# Nanobody designs against a PPC domain-containing protein

The target was a PPC domain-containing protein from Bdelloidea.

Target sequence: MPLVMNTVSNMFSRKNKTKTSKRAPRQAPASTSLRCYPLRLGPGVELISTIHELMEDIGVQSLFILSCIGTLSQCTLNSRQLNKKEYDIISLSGTFDSESHNLMGSFADPQTGALIGGRVHSLTIHSTCELMLAEPLDCIFSRAFDARTGENELVVRRKLLTDP

Starting nanobody, numbered sequentially rather than by an antibody scheme: QVQLQESGGGLVQAGGSLRLSCAASGNISIILYMGWYRQAPGKERELVAGIRRSGKTKYADSVKGRFTISRDNAKNTVYLQMNSLKPEDTAVYYCAVQYLDFITGDLDYGYWGQGTQVTVSS

Here is the predicted structure of the unmutated complex.
């Protein structure tokens, strides 16, 4: 759920809460500082596995893509394959946690201008990729089942003093 | 910018052992991956063993159980302990690294050593 409040009421949380205790004042939504990792990936590099390996090597548990531009030679996209030509990376966004990722992107055929988009499962760099990754310093990403969507969805929690 | 120096090759009888080392020097940022590759005459270069900064290792099937890779991050040095050597292990062994350059952000397998010859006689 985004930080922007919606006027649609939530019947589960507000009408059935106990009224007998004094509640603390509502606090502002938590914020986080970011640490950025500017990267350039070379030919033949598979982006998703490389980011997961980088996370393990430097001990980072949560990242998201600030920006990504470049060219690809292969991409697996909702069981569709992009693999018979080069494509321009127009957009790539998403999150990484220690065990999973969720990426969406759009890619252009540079000769025709046709755009193809969707959920990205793998992406191999053709010539170069300029990639800005962000680490939220005060948060940890994970996934948990959400009955409202029927899927494992992003969970963002504040780091505890006992977290790495 | 990064220089790799392999050592420890030579001639050894079948069943013997050798230990290769590869020291990285120069303008070194963080070395993420170090690996050993080999090339016999007339053949393509192939992975022998690799180790990540996390400690995860990978081995070619042909060397599992006989070779052990390790690294010393303080010295930017990788080692390959080769036991139970066979004539089929005869090749030039190359060290390779992947590093993160803090100035450019490059993440590439751009650096290979000169190679060290390993010859296993029967």
């Amino acid at each position: 759920m985004p930080l922007v409040m919606n006027t649609v009421s939530n019947m589960f949380s507000r009408k059935n809460k106990t009224k007998t205790s004094k509640r603390a004042p509502r606090q502002a939504p938590a914020s986080t500082s970011l640490r950025c990792y500017p990267l350039r990936l070379g030919p033949g590099v598979e982006l998703i596995s490389t980011i997961h390996e980088l996370m393990e090597d430097i001990g980072v548990q949560s990242l998201f893509i600030l920006s990504c531009i470049g060219t690809l030679s292969q991409c697996t996209l909702n069981s569709r394959q992009l693999n018979k030509k080069e494509y321009d990376i127009i957009s790539l966004s998403g999150t990484f946690d220690s065990e999973s990722h969720n990426l969406m992107g759009s890619f252009a055929d540079p000769q025709t201008g046709a755009l193809i988009g969707g959920r990205v499962h793998s992406l191999t760099i053709h010539s170069t990729c300029e990639l800005m990754l962000a680490e939220p310093l005060d948060c940890i990403f994970s996934r948990a089942f959400d009955a409202r969507t029927g899927e494992n969805e992003l969970v963002v929690r504040r780091k505890l003093l006992t977290d790495p | 910018q990064v220089q790799l120096q392999e050592s420890g090759g030579g001639l050894v009888q079948a069943g013997g052992s050798l230990r290769l080392s590869c020291a990285a020097s120069g303008n070194i940022s963080i070395i993420l991956y170090m690996g050993w590759y080999r090339q016999a005459p007339g053949k393509e270069r192939e992975l022998v063993a690799g180790i990540r900064r996390s400690g995860k290792t990978k081995y070619a099937d042909s060397v599992k159980g006989r070779f052990t890779i390790s690294r010393d991050n303080a010295k930017n040095t990788v080692y390959l302990q080769m036991n139970s050597l066979k004539p089929e292990d005869t090749a030039v062994y190359y060290c390779a690294v992947q590093y993160l350059d803090f100035i450019t952000g490059d993440l590439d397998y751009g650096y290979w050593g000169q190679g060290t010859q390993v010859t296993v006689s029967s």

All structures and outcomes here were computed predictions, not measurements.

## Design 1

Ser54→Arg replaced a binder CDR2 serine that lay against target Glu56 and made a backbone hydrogen bond to Asp57. The variant was predicted to grip more loosely than the incumbent (the best design so far, here the starting nanobody) and was dropped. No reliable pose emerged. Despite the nearby acids, arginine may have been too long to fit.

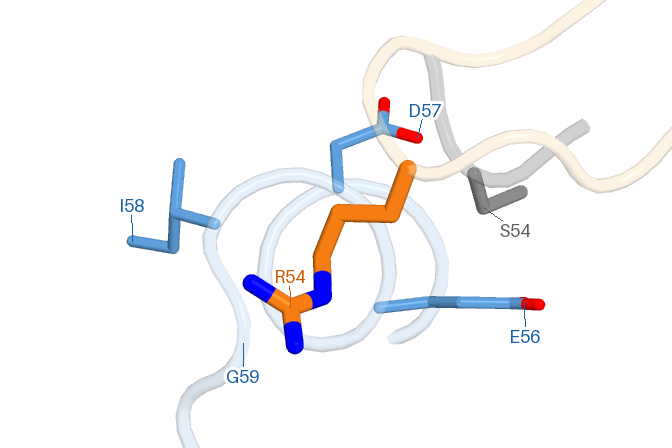
Ser54→Arg near target Glu56 and Asp57, with the old side chain gray, the new one orange and target residues blue. Each close-up shows one of several predicted models, with close polar atoms joined by dashes; only those that persist from model to model count as bonds in the text.

## Design 2

Arg52→Val changed a CDR2 arginine that formed salt bridges with Glu53 and Asp57 on a target helix. Binding was expected to be weaker than the incumbent's, and the replacement was discarded. The docking was uncertain, probably because short, neutral valine could not pair with those acids.

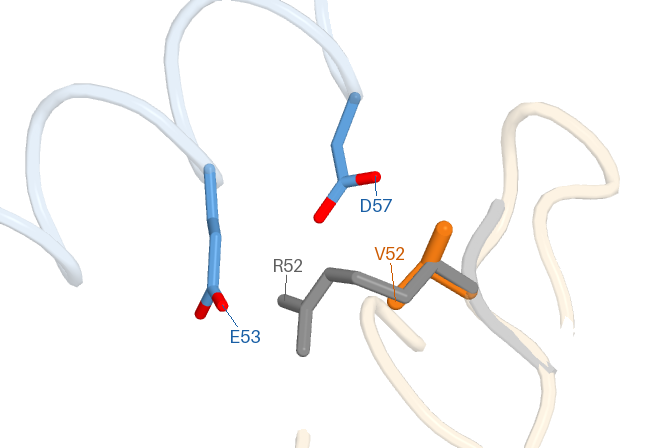
Arg52→Val overlaid on the earlier pose, beside target Glu53 and Asp57.

## Design 3

Lys56→His + Gly105→Tyr altered a CDR2 salt bridge partner of target Glu56 and a CDR3 glycine hydrogen-bonded, backbone to backbone, with target Arg40. Predicted affinity went down, so neither was kept. The complex could not be modelled confidently. Mostly neutral histidine may have forfeited the salt bridge, though tyrosine's effect was inseparable.

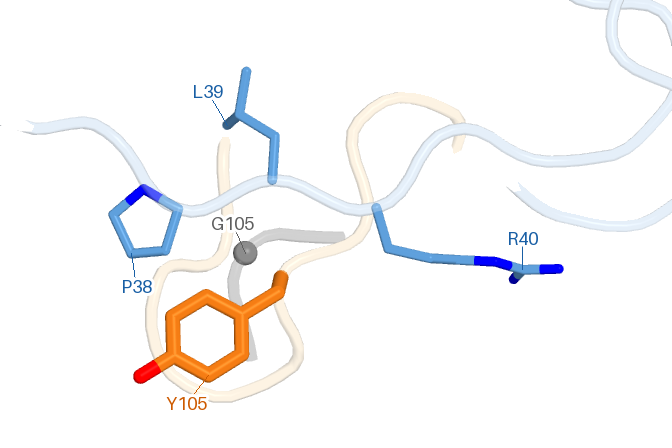
Gly105→Tyr with target Pro38, Leu39 and Arg40.

## Design 4

Asp106→Tyr exchanged the CDR3 acid that paired with Arg40 on a target strand. The calculation gave weaker binding, and the incumbent stayed. No dependable pose was found; lost charge, added bulk or both could have been responsible.

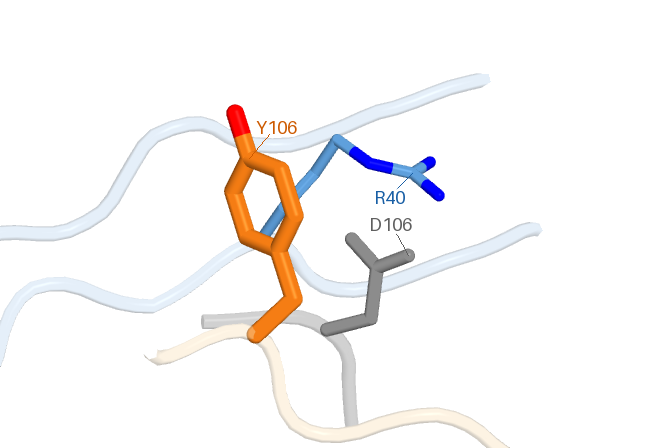
Asp106→Tyr overlaid on the earlier pose, next to target Arg40.

## Design 5

Asp106→Asn put an amide in place of the same partner of target Arg40. This variant was predicted to hold the target more loosely and was set aside. Its placement was unresolved. Asparagine nearly matches aspartate in size, so negative charge seemed the feature that mattered.

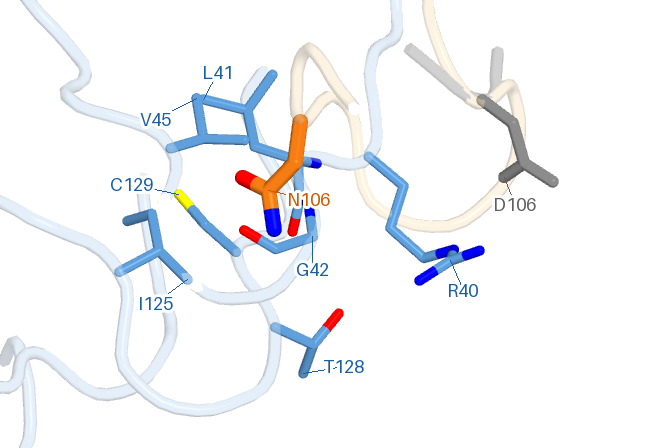
Asp106→Asn overlaid on the earlier pose, near target Arg40, Leu41 and Gly42.

## Design 6

Leu32→Phe + Ser54→Asp changed a CDR1 leucine resting on target Leu54 and Asp57, and the CDR2 serine beside target Glu56. Expected binding fell below the incumbent's, and both were dropped. No trustworthy pose resulted. The acidic helix may have repelled aspartate, or phenylalanine may have fitted poorly.

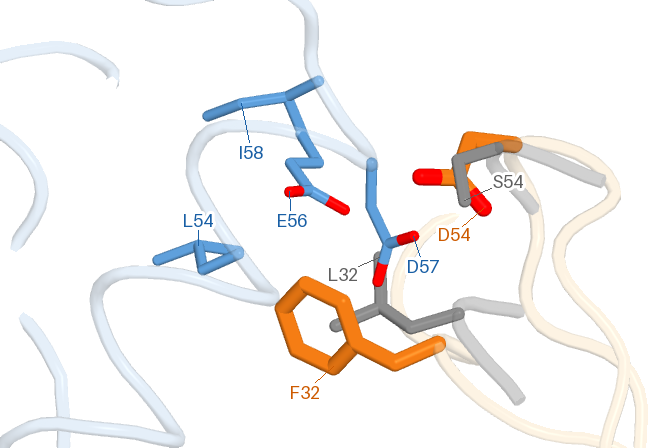
Leu32→Phe + Ser54→Asp overlaid on the earlier pose, with target Leu54, Glu56 and Asp57.

## Design 7

Leu32→Trp + Arg52→Lys replaced the binder's contact with target Leu54 and its bridge to target Glu53 and Asp57. Predicted affinity decreased, leaving the incumbent in place. The docking was unclear. Lysine retains the charge but might span the acids less well than arginine's forked tip; tryptophan's bulk was equally suspect.

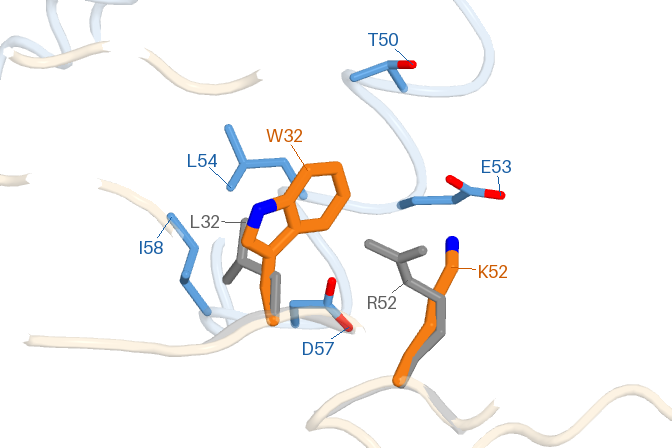
Leu32→Trp + Arg52→Lys overlaid on the earlier pose, with target Glu53, Leu54 and Asp57.

## Design 8

Asp106→Glu + Leu107→Tyr altered the CDR3 salt bridge partner of target Arg40 and its neighbor, which touched target Leu41 and hydrogen-bonded to Arg40 through their backbones. Computed binding was weaker, and the pair was discarded. Without a reliable pose, either a mispositioned, longer acid or a crowded ring remained plausible.

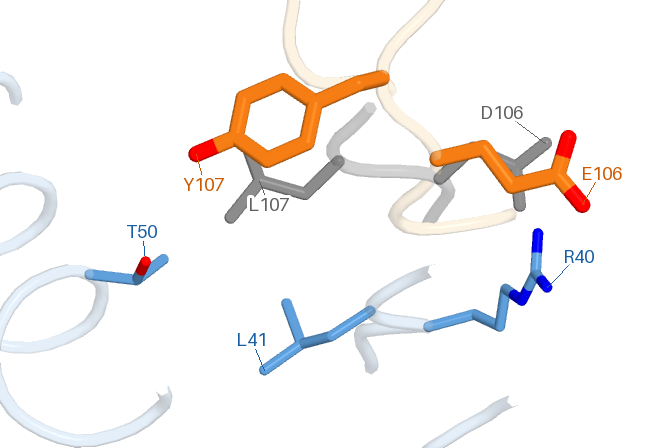
Asp106→Glu + Leu107→Tyr with target Arg40, Leu41 and Thr50.

## Design 9

Arg53→Tyr replaced a CDR2 arginine that leaned on target Asp57 and hydrogen-bonded to its backbone. The predicted grip was looser than the incumbent's, which was retained. The pose was uncertain. A rigid, neutral ring perhaps lacked arginine's reach and attraction to this acidic surface.

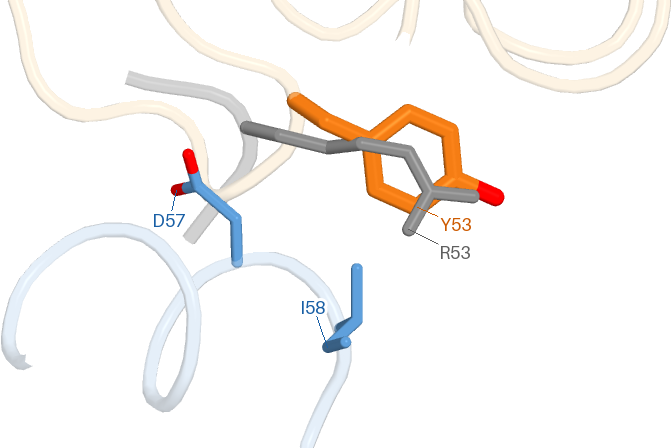
Arg53→Tyr beside target Asp57 and Ile58.

## Design 10

Arg52→Tyr + Leu107→His changed the binder residues meeting target Glu53 and Asp57, and target Arg40 and Leu41, respectively. Weaker binding was expected, so neither carried forward. No convincing complex emerged. Losing the salt bridges or placing a polar ring against a hydrophobic residue could each have contributed.

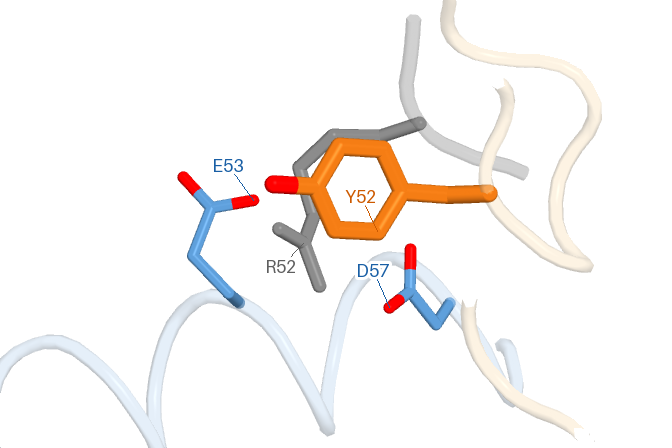
Arg52→Tyr beside target Glu53 and Asp57.

## Design 11

Arg52→Glu + Gly105→His reversed the charge facing target Glu53 and Asp57 and enlarged the glycine bonded to target Arg40's backbone. Predicted affinity dropped, and the incumbent remained. The binder could not be placed reliably. Repulsion between acids was a likely cause, although histidine's part was unknown.

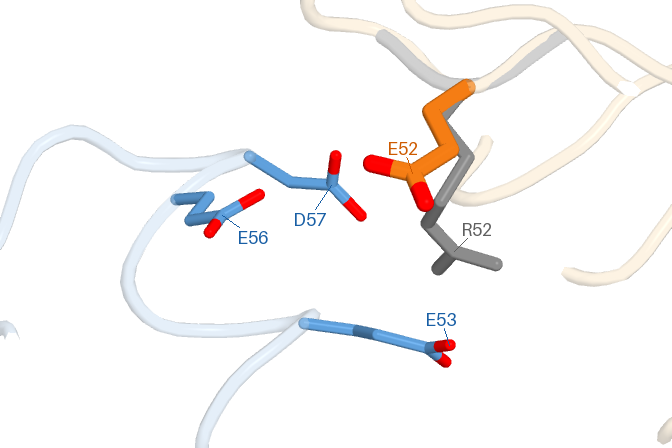
Arg52→Glu overlaid on the earlier pose, near target Glu53, Glu56 and Asp57.

## Design 12

Arg53→His returned to the arginine hydrogen-bonded to target Asp57's backbone. Binding was computed to be weaker, and histidine was not kept. Again the pose was doubtful. Together with tyrosine, this suggested that largely uncharged rings substituted poorly for a long, positive side chain here.

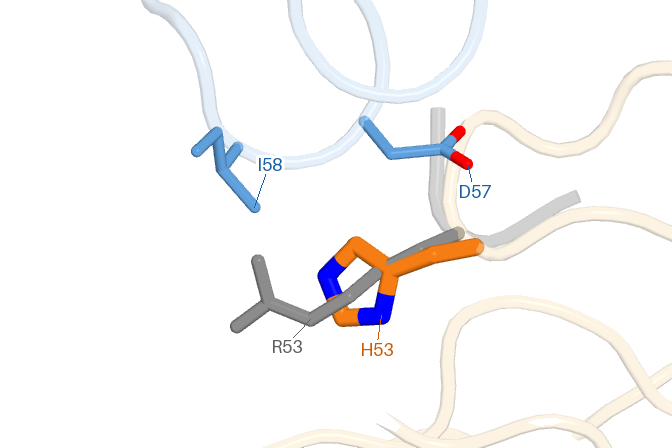
Arg53→His beside target Asp57 and Ile58.

## Design 13

Gly105→Ile + Gly110→Leu replaced two CDR3 glycines, the first bonded to target Arg40's backbone, the second without steady target contact. The variant was predicted to grip more tightly and became the incumbent.

The pose shifted. Ile105 kept the backbone hydrogen bond and packed against target Leu39 and Arg40, while Leu110 made no lasting contact. Added hydrophobic packing or a less flexible loop may have helped, but neither replacement was tested alone.

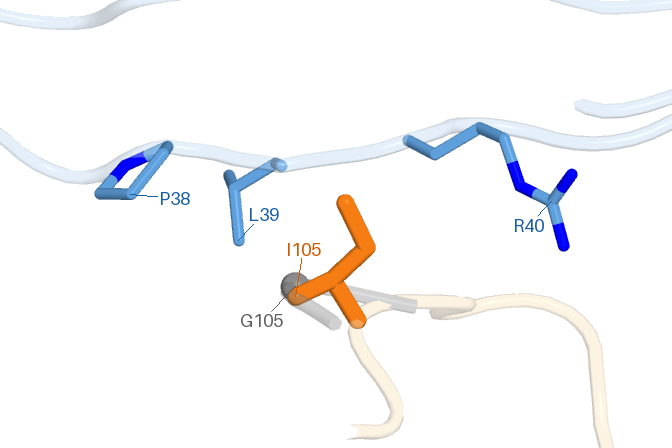
Gly105→Ile with target Pro38, Leu39 and Arg40.

## Design 14

Asp106→Asn + Leu107→Val changed the salt bridge partner of target Arg40 and the leucine now touching target Leu39 and Leu41. Binding was expected to be far weaker than the new incumbent's, and both were dropped. No reliable pose remained. Design 5 pointed to the lost charge; shorter valine may also have given up packing.

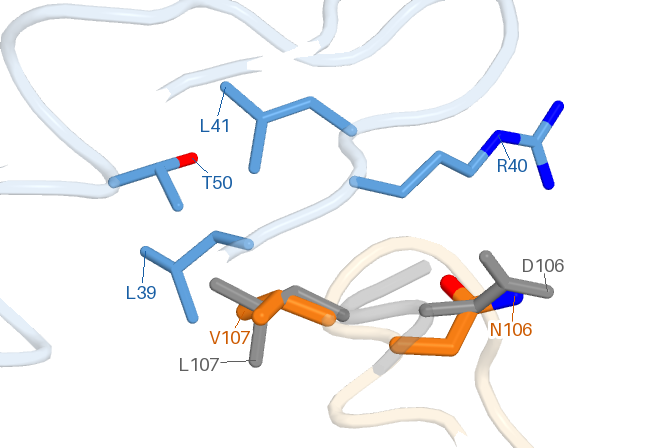
Asp106→Asn + Leu107→Val with target Leu39, Arg40, Leu41 and Thr50.

## Design 15

Ser54→Tyr replaced the binder serine that still rested on target Glu56. Predicted affinity fell sharply, and the incumbent stayed. The docking was unresolved. As with arginine at this position, a large side chain probably found too little room against the helix.

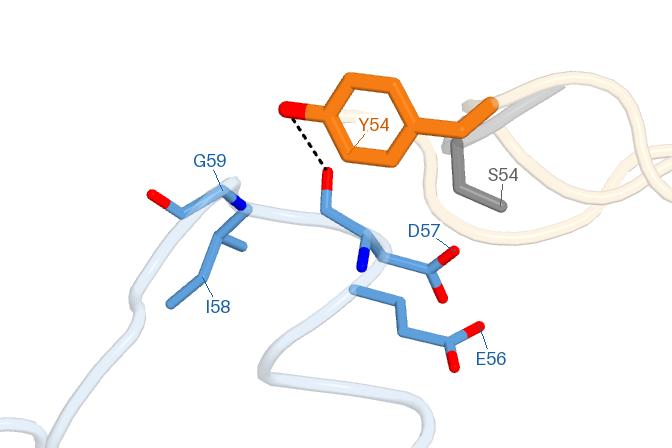
Ser54→Tyr near target Glu56 and Asp57.

## Design 16

Leu107→Ile swapped in an isomer of the leucine that packed on target Leu39 and Leu41 and bonded to Arg40's backbone. Computed binding was far tighter, making this the incumbent.

Ile107 preserved the hydrogen bond and the Leu41 contact, but traded Leu39 for Thr50 and Leu54 on the target helix. Binder Asp106 also gained packing against Arg40. Branching nearer the backbone apparently let a side chain of the same size fit between strand and helix.

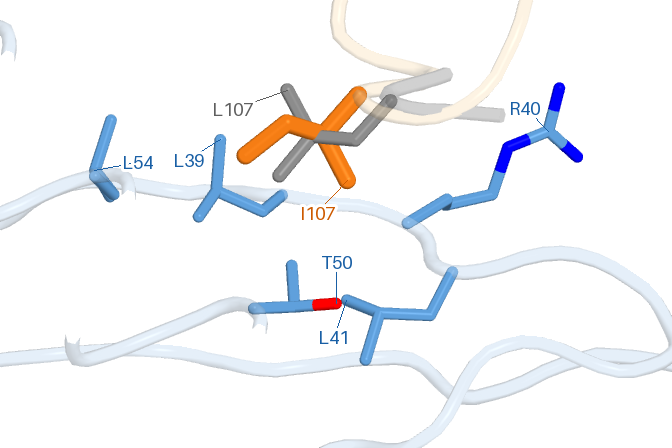
Leu107→Ile with target Leu39, Arg40, Leu41, Thr50 and Leu54.

## Design 17

Leu32→Pro + Ile105→Pro replaced the CDR1 contact with target Leu54 and Asp57, and the isoleucine lying along target Pro38, Leu39 and Arg40. The predicted grip was much looser, and the pair was discarded. No credible pose was obtained. Proline restricts the backbone and lacks an amide hydrogen, so it may have distorted either loop or disrupted pairing with Arg40.

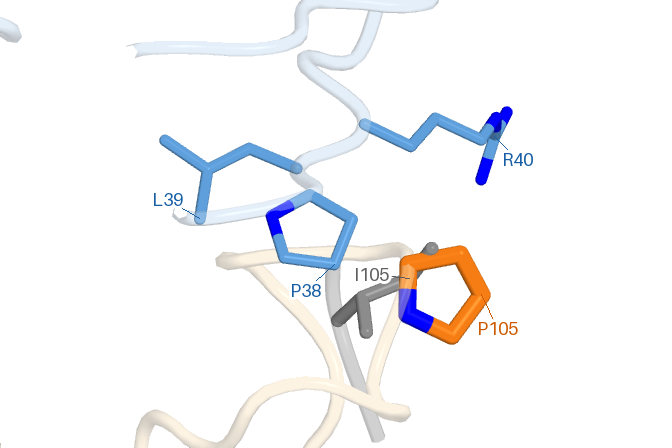
Ile105→Pro with target Pro38, Leu39 and Arg40.

## Design 18

Tyr99→Thr + Ile107→Leu changed a CDR3 tyrosine without steady target contact and reverted the isoleucine touching target Leu41, Thr50 and Leu54. Binding was expected to be stronger, and this became the incumbent.

Thr99 made no persistent contact either. Leu107 returned to target Leu39 and Leu41, keeping its backbone bond to Arg40. Binder Ile30 lost contact with target Ile58, and Ile105 lost its Leu39 packing and Arg40 hydrogen bond. These contacts did not explain the gain. However, only Thr99 distinguished this sequence from design 13, so it accounted for the advance over that design, perhaps by reshaping CDR3.

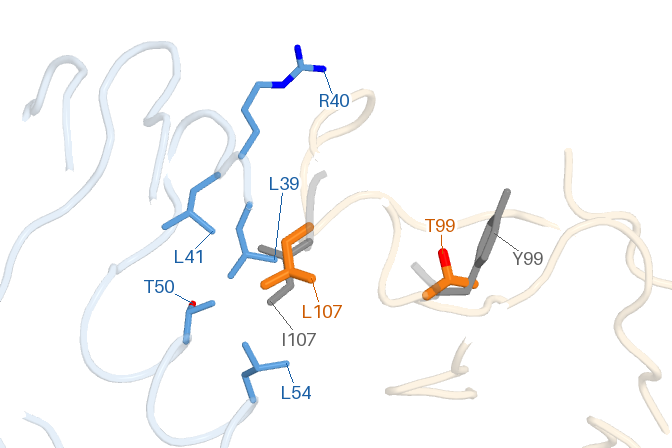
Tyr99→Thr + Ile107→Leu with target Leu39, Arg40, Leu41, Thr50 and Leu54.

## What the predictions favored

Design 18 was the best overall, predicted to bind far better than the start and with a confidently modelled interface. It carried Tyr99→Thr + Gly105→Ile + Gly110→Leu.

Final sequence: QVQLQESGGGLVQAGGSLRLSCAASGNISIILYMGWYRQAPGKERELVAGIRRSGKTKYADSVKGRFTISRDNAKNTVYLQMNSLKPEDTAVYYCAVQTLDFITIDLDYLYWGQGTQVTVSS

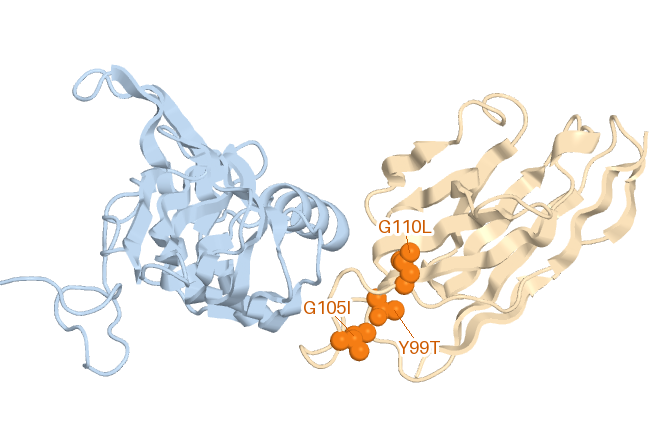
The final complex, with the target pale blue, the binder pale orange and side chains differing from the start as orange spheres.

Against the target's acidic helix, the predictions favored binder Arg52 bridging Glu53 and Asp57, Arg53 resting on Asp57, and a small Ser54 beside Glu56. Binder Lys56 paired with Glu56 and Leu32 covered target Leu54, though neither was varied alone.

Along the target strand, they favored a negative Asp106 opposite Arg40 and leucine or isoleucine at binder position 107, packing on Leu41 and hydrogen-bonding to Arg40's backbone. In the final model, binder Ile103 also packed on target Leu39 and Arg40, Thr104 hydrogen-bonded to Arg40, and Asp108 reached target Gly42 and Val45. Thr99, Ile105 and Leu110 ended without steady target contacts, suggesting that CDR3's shape also mattered.

The predictions argued against removing the charge at binder positions 52, 53 or 106, and against large side chains at 54. Rings at 32 or 107 and prolines at 32 or 105 also fared poorly, but only in paired replacements, so those cautions were less certain.